User: A lone cysteine sits near the end of my target, at the edge of a largely helical antibody-binding site. The target is the N-terminal Ras-GEF domain of human Rap guanine nucleotide exchange factor 2: KGHIVIKGTSERLTMHLVEEHSVVDPTFIEDFLLTYRTFLSSPMEVGKKLLEWFNDPSLRDKVTRVVLLWVNNHFNDFEGDPAMTRFLEEFENNLEREKMGGHLRLLNIACAAK

My starting antibody Fv is: VH: QVQLQQSGPRLVRPSQTLSLTCAISGDSINKGNAYWSWIRQSPSRGLEWLGRTYFNYIGRNYYAVSVKSRITVNPDTSRNQFTLQLNSVTPEDTALYYCARANIEDDSVYHFHYWGQGTLVTVSS VL: QSALTQPASVSGSPGQSITISCTGTSSDVGNLDDVSWYQQHPDKAPKVLLYDVSKRPSGVSSRFSGSKSGNTASLTISGLQAEDQADYHCSSRAGTPQYVFGGGTKLTVL

Folding the sequences together gives this model.
């Protein structure tokens, strides 16, 4: 039970995705993306929070960086999962809505490379 | 210079499928830097955006609500072109049809900078 | 019933300034931060004049300017010239990923 995550702890770990990652834990995002399946039941639990956080302008750039890292390094989380395909579609629409054409093109490049 | 050259029949009978092609020169449809759209114009409705294709792995096209049950926009990367198919046409689909390229720029995504020459399509018996 | 409403016509004399309005009539068009304006001469394809309210593509005269207030965007043409006689269309995103055009405004230069 030392590493088993209770609901409050898993929510805290997930929220840390959009917090400052100073010298204490500079690789947190990649470590999270490698390990979240041990304490979350589906990728869409992470996806829902990222979509919610995108609407906060102060979190938007960090959220977008997380999504790009997720696609670039862990694309198997998206393949064959209709919910995650819809997540990418909604995230793409969010980038368009916010006029983030540069990030939109980066997302397309990351997805096309797969 | 990006140029859009349209082709396709100008007379279509009711209930048939309207098909148009837009050939692209000076740019590549598979670069992911633009939305490739069809827009039509009629005296009664003015300019009306119909749909777009965007070359990405997700492969999602978007269509105007008013026509989404009848429309398909397909990219053809090998010929550097994209097509419009509008099924089950009626005389109300008579219009001047344009293809257009909307730039995706670092800080903007919403303007149609390049347009084809236009194709007047008449739907009648 | 377009989500964007424009006056059907406006007129002005050479040298004057005129303004064409574009008003959002539905929550789907939001606050019009992405309005574009197109000029269309008879038998020609539309040509973009402005995008994102006030940004002007290379090659478009500085006589064309744009602004917005609330749910209304405006195109202003200063130093009106005979060749400005044309139809003018505004457009905006209306719900992701819908795009809409206003009904168009015919400008007559007298």
């Amino acid at each position: 039970k030392g590493h088993i995550v209770i609901k409050g702890t898993s929510e805290r770990l997930t929220m840390h995705l959009v917090e400052e990652h100073s010298v204490v834990d500079p690789t947190f995002i990649e470590d999270f993306l490698l390990t979240y399946r041990t304490f979350l039941s589906s990728p869409m639990e992470v996806g829902k929070k990222l979509l919610e956080w995108f609407n906060d302008p102060s979190l938007r750039d960090k959220v977008t960086r997380v999504v790009l890292l997720w696609v670039n390094n862990h694309f198997n989380d998206f393949e064959g999962d209709p919910a995650m395909t819809r997540f990418l579609e909604e995230f793409e629409n969010n980038l368009e809505r916010e006029k983030m054409g540069g990030h939109l093109r980066l997302l397309n490049i990351a997805c096309a490379a797969k | 210079q990006v140029q859009l050259q349209q082709s396709g029949p100008r007379l279509v009978r009711p209930s048939q499928t309207l098909s148009l092609t837009c050939a692209i020169s000076g740019d590549s449809i598979n670069k992911g830097n633009a939305y490739w759209s069809w827009i039509r114009q009629s005296p009664s409705r003015g300019l009306e955006w119909l749909g777009r294709t965007y070359f990405n792995y997700i492969g999602r096209n978007y269509y105007a609500v008013s026509v989404k049950s009848r429309i398909t926009v397909n990219p053809d990367t090998s010929r550097n072109q994209f097509t419009l198919q509008l099924n089950s046409v009626t005389p109300e689909d008579t219009a001047l049809y344009y293809c257009a390229r909307a730039n995706i720029e670092d800080d903007s995504v919403y303007h149609f900078h390049y347009w084809g020459q236009g194709t007047l399509v008449t739907v009648s018996s | 019933q377009s989500a964007l409403t424009q006056p059907a016509s406006v007129s002005g004399s050479p040298g004057q300034s005129i303004t064409i309005s574009c008003t959002g009539t539905s929550s789907d068009v939001g606050n019009l931060d992405d309005v574009s304006w197109y000029q269309q001469h008879p038998d020609k394809a539309p040509k973009v004049l402005l995008y994102d309210v006030s940004k002007r593509p290379s090659g478009v005269s500085s006589r064309f300017s744009g602004s917005k207030s609330g749910n209304t965007a405006s195109l202003t043409i200063s130093g009106l010239q005979a060749e400005d006689q044309a139809d003018y269309h505004c457009s905006s995103r209306a719900g992701t990923p819908q795009y809409v055009f206003g009904g168009g405004t015919k400008l007559t230069v007298l």

How should I read your answers?

Expert: Every structure and binding effect here is computed, not measured. Binder residues carry VH or VL, and unprefixed residues are the target's. Numbering is sequential along each chain.

User: Is VH Y57R harmful or helpful?

Expert: Helpful, the predictions say, so it enters the working design. In CDR-H2, tyrosine rests against F75 and C111. Arginine keeps the F75 contact, forms a salt bridge with E79 and hydrogen-bonds to the backbones of C111 and K114. Its long, charged side chain probably suits this partly greasy, partly polar spot.

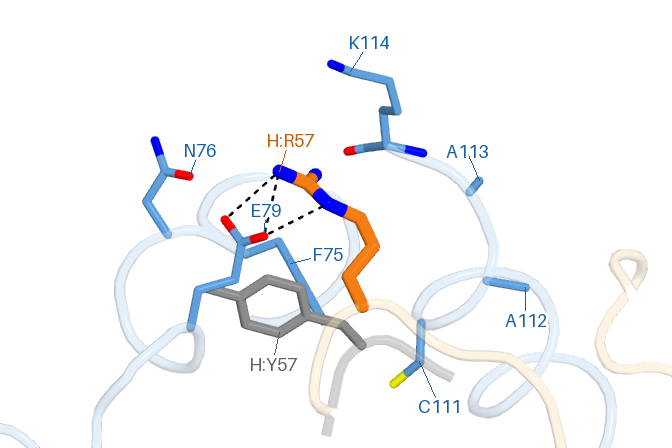
VH Y57R near F75, E79, C111 and K114, with the old side chain gray, the new orange and target residues blue. Here and below, any dashes link polar atoms that lie close in one sampled model; some don't hold up in repeat predictions, and the text doesn't count them.

User: Should I expect VH G32F+N56P+D106F+V109N to leave binding intact, or change it?

Expert: Expect it to become far worse. The model cannot place this variant reliably, so its contacts are unknown. Phenylalanine cannot reproduce the salt bridge from VH D106 to R105, and asparagine may suit L104 less than VH V109 does, but no single change can be blamed.

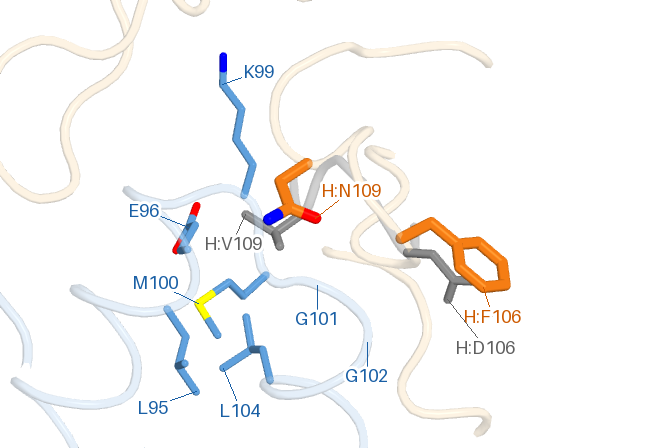
VH D106F+V109N, with E96, G101, G102 and L104.

User: Does VH N33W+Y54N+I58R + VL P97S make this a better binder?

Expert: No, a worse one, as modelled. VH W33 lies against R105, VH N54 hydrogen-bonds to E92 and N108, and VH R58 pairs with E79. However, the hydrophobic contacts of VH I58 with F75 and L88 disappear, and VL 97 loosens from N93. Those losses may outweigh the gains.

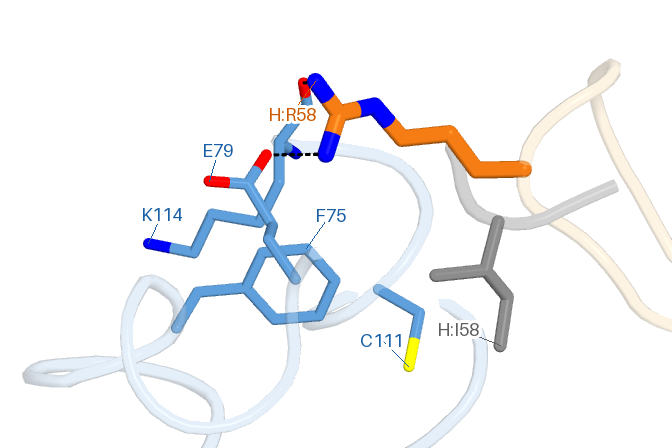
VH I58R, with F75, E79, C111 and K114.

User: I need a binder at least as good as the working design. Does VH K31S+Y54L+F55L+D106E clear that bar?

Expert: Yes, it is predicted to roughly match it, though it is not adopted. VH L54 still leans on N108, and VH E106 preserves the R105 salt bridge. VH 31 stays peripheral, and VH 55 eases away from A112.

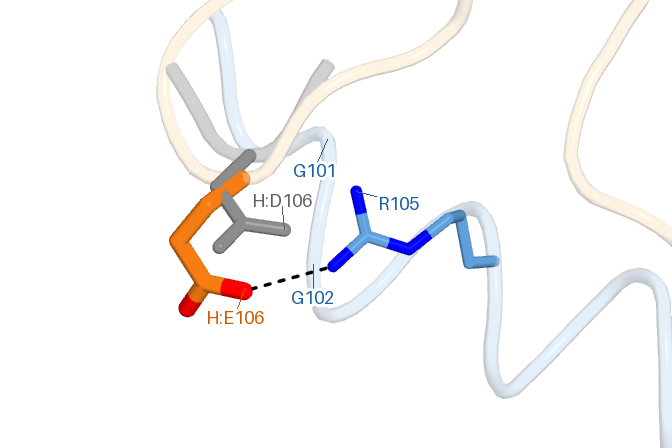
VH D106E, with G101, G102 and R105.

User: How is the thermodynamic favourability of binding affected by VH Y54H+R57I+I58M + VL D34W?

Expert: It is predicted to drop sharply. VH H54 adds hydrogen bonds, VH M58 touches more of the target, and VL W34 settles against R97 and K99. But VH I57 loses arginine's salt bridge and backbone bonds, a plausible cause that this variant does not isolate.

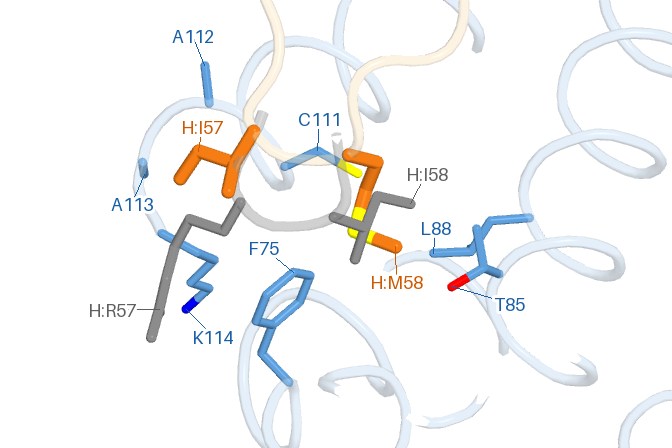
VH R57I+I58M, with F75, L88, C111 and K114.

User: Is VL P97Y harmful or helpful?

Expert: Neither, going by the model. This CDR-L3 proline touches N93, while tyrosine spreads across E89, E92, N93 and E96. VH Y35 loses its hydrogen bond to E96, so gains and losses may cancel.

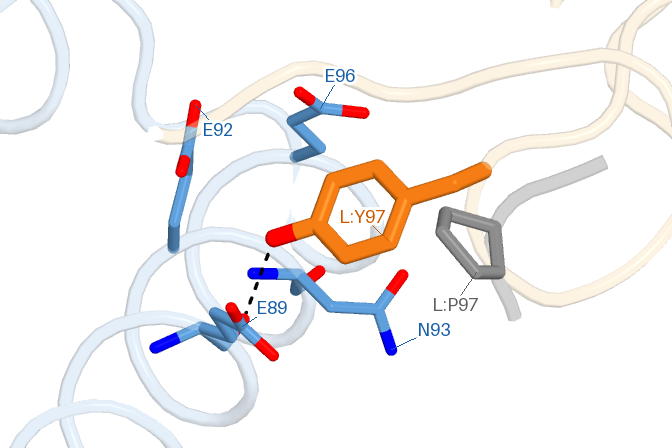
VL P97Y, with E89, E92, N93 and E96.

User: Should I expect VH F55P+I58L + VL P97K to leave binding intact?

Expert: Expect a slight improvement, making this the working design. VL K97 forms salt bridges with E92 and E96 and a hydrogen bond to N93, bringing positive charge to an acidic patch. VH L58 retains F75 and L88, while VH P55 trades contact with A112 for a backbone bond to A113. The charge pairing may help, but the three changes share the credit.

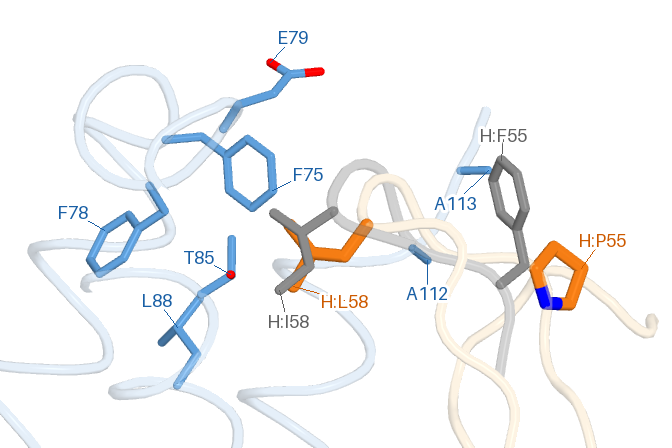
VH F55P+I58L, with F75, L88, A112 and A113.

User: Does VH E105S make this a better binder?

Expert: No, predicted binding is about the same. Both side chains only graze G101, G102 and R105, so this CDR-H3 charge seems dispensable.

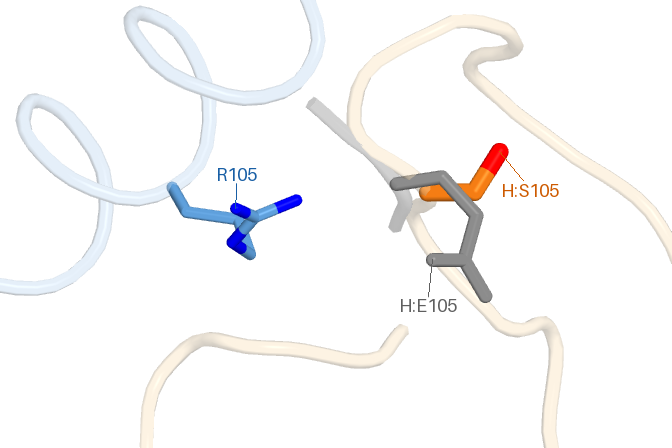
VH E105S, with the target's R105.

User: Is VH Y54L+S108N + VL D33Y at least as good as the working design?

Expert: Yes, it is computed to be about level, and is not carried forward. VL Y33 adds contacts with R97 while keeping K99, VH L54 gives up a hydrogen bond to N108, and VH 108 remains marginal. The extra contacts bring no evident net gain.

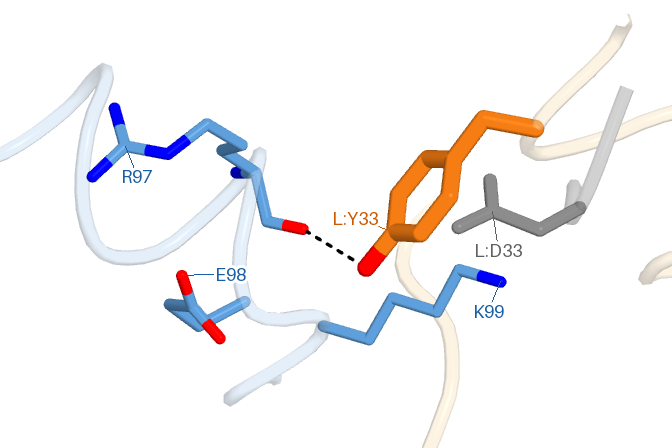
VL D33Y, with R97, E98 and K99.

User: How does VH Y54L alone affect the favourability of binding?

Expert: It is essentially unaffected in the model, so tyrosine stays. Leucine sits against N108 without tyrosine's hydrogen bond, suggesting that bond is worth little.

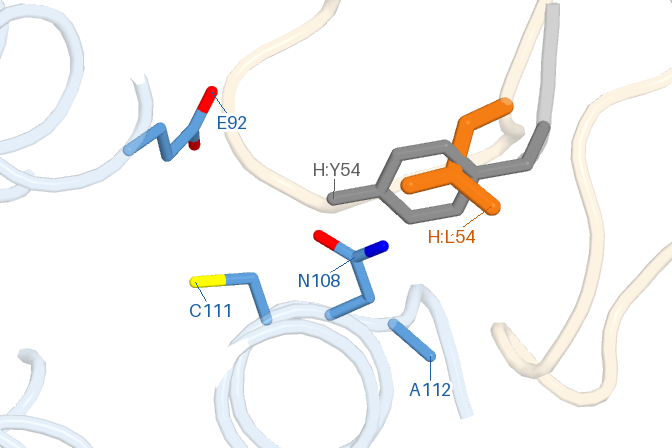
VH Y54L, with E92, N108, C111 and A112.

User: Is VH N30S+K31S+Y54L + VL T96D harmful or helpful?

Expert: Helpful, by prediction, and all four enter the working design. Where VL T96 only brushes N93, aspartate hydrogen-bonds to it and forms a salt bridge with R97, despite the nearby negative charge of E90. The serines hardly meet the target and VH Y54L alone is neutral, so the aspartate is the likeliest contributor, though it is not tested separately.

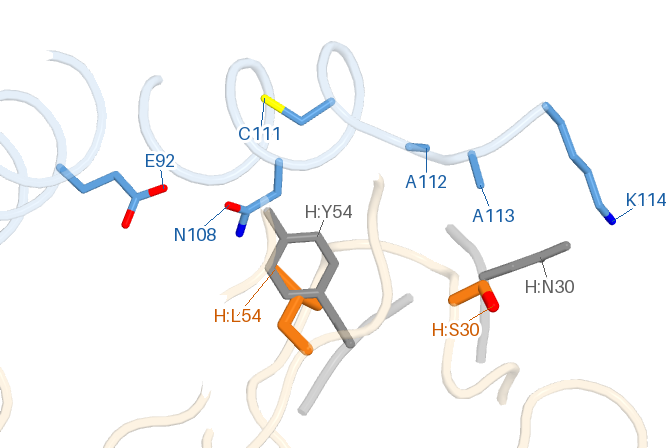
VH N30S+Y54L, with E92, N108, A112 and A113.

User: Should I expect VH E105G+D106E + VL D96V to preserve binding or alter it?

Expert: Alter it, with a large predicted loss. VL V96 gives up the bonds to N93 and R97, and VH E106 here lacks the R105 salt bridge, although VH G105 gains a backbone bond to G102. Losing two charge pairs may explain it, and glycine may also loosen the loop.

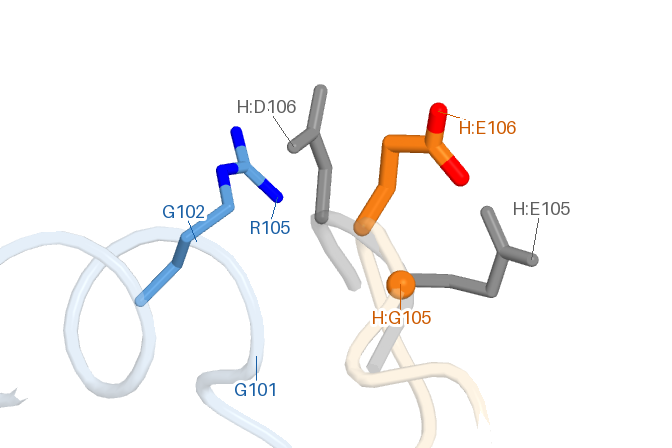
VH E105G+D106E, with G101, G102 and R105.

User: Does VH D106E alone make a better binder?

Expert: No, it is modelled as no different, so aspartate stays. Glutamate keeps the R105 salt bridge and the backbone bonds to G101 and G102. The previous loss therefore seems to come from the other changes or their combination with this one.

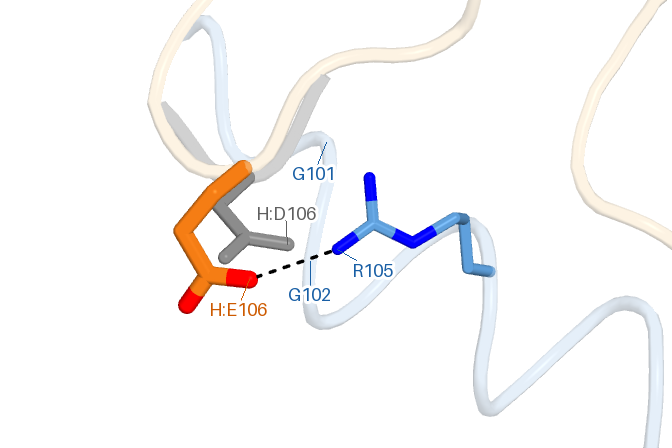
VH D106E, with G101, G102 and R105.

User: I need to at least match the working design. Does VH G32D + VL D96S+K97D manage that?

Expert: No, its predicted binding falls far short. VH D32 gains a salt bridge with R105, but VL S96 loses the one with R97. VL D97 abandons E92 and puts negative charge near E89. That mismatch with the acidic patch probably contributes.

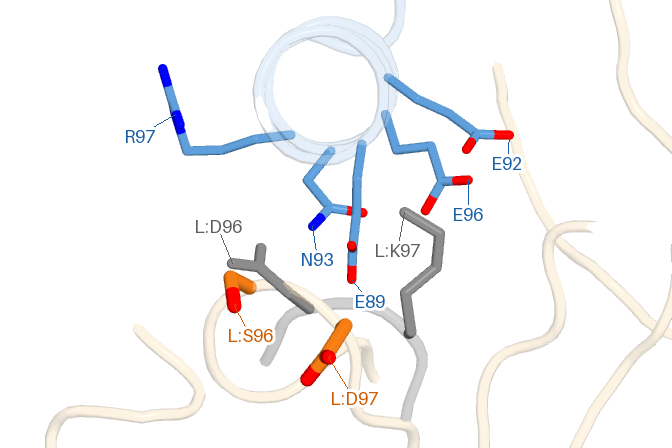
VL D96S+K97D, with E89, E92, N93, E96 and R97.

User: How does VH R57T affect the favourability of binding?

Expert: It goes down in the model. Threonine keeps the F75 contact and the backbone bond to C111, but loses arginine's hydrogen bonds to the A110 and A112 backbones. Arginine has no E79 salt bridge in this working design, so its reach to those backbone groups may be what matters.

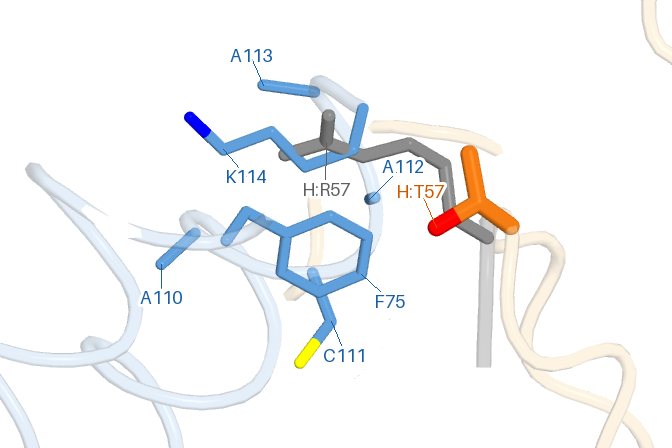
VH R57T, with F75, A110, C111, A112 and K114.

User: Which design is best overall?

Expert: The one carrying VH N30S+K31S+Y54L+F55P+Y57R+I58L + VL T96D+P97K. It is predicted to bind far better than the start, with moderate confidence in its interface. Its sequence is: VH: QVQLQQSGPRLVRPSQTLSLTCAISGDSISSGNAYWSWIRQSPSRGLEWLGRTLPNRLGRNYYAVSVKSRITVNPDTSRNQFTLQLNSVTPEDTALYYCARANIEDDSVYHFHYWGQGTLVTVSS VL: QSALTQPASVSGSPGQSITISCTGTSSDVGNLDDVSWYQQHPDKAPKVLLYDVSKRPSGVSSRFSGSKSGNTASLTISGLQAEDQADYHCSSRAGDKQYVFGGGTKLTVL

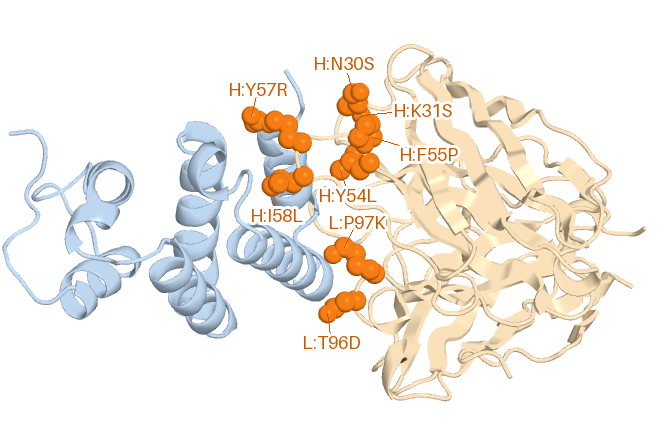
The final complex, with the target pale blue, the binder pale orange and side chains that differ from the start as orange spheres.

User: What does this target want from a binder?

Expert: The predictions most clearly favour arginine at VH 57, lying against F75 and bonding to the backbone around C111. With less direct support, they favour an aliphatic residue at VH 58 for F75 and L88, an acid at VH 106 for R105, aspartate at VL 96 for R97, and lysine at VL 97 for the patch around E92. Other contacts are present but untested: VH R60 with E89, VH I104 with L104, and VL D52 with K99.

VH 54 tolerates leucine, and VH 105 serine. The predictions argue against shortening VH 57 and, from combined changes only, against charge at VH 58, an acid at VL 97, or removing the acids at VH 106 and VL 96. Extra contacts alone do not reliably improve predicted binding.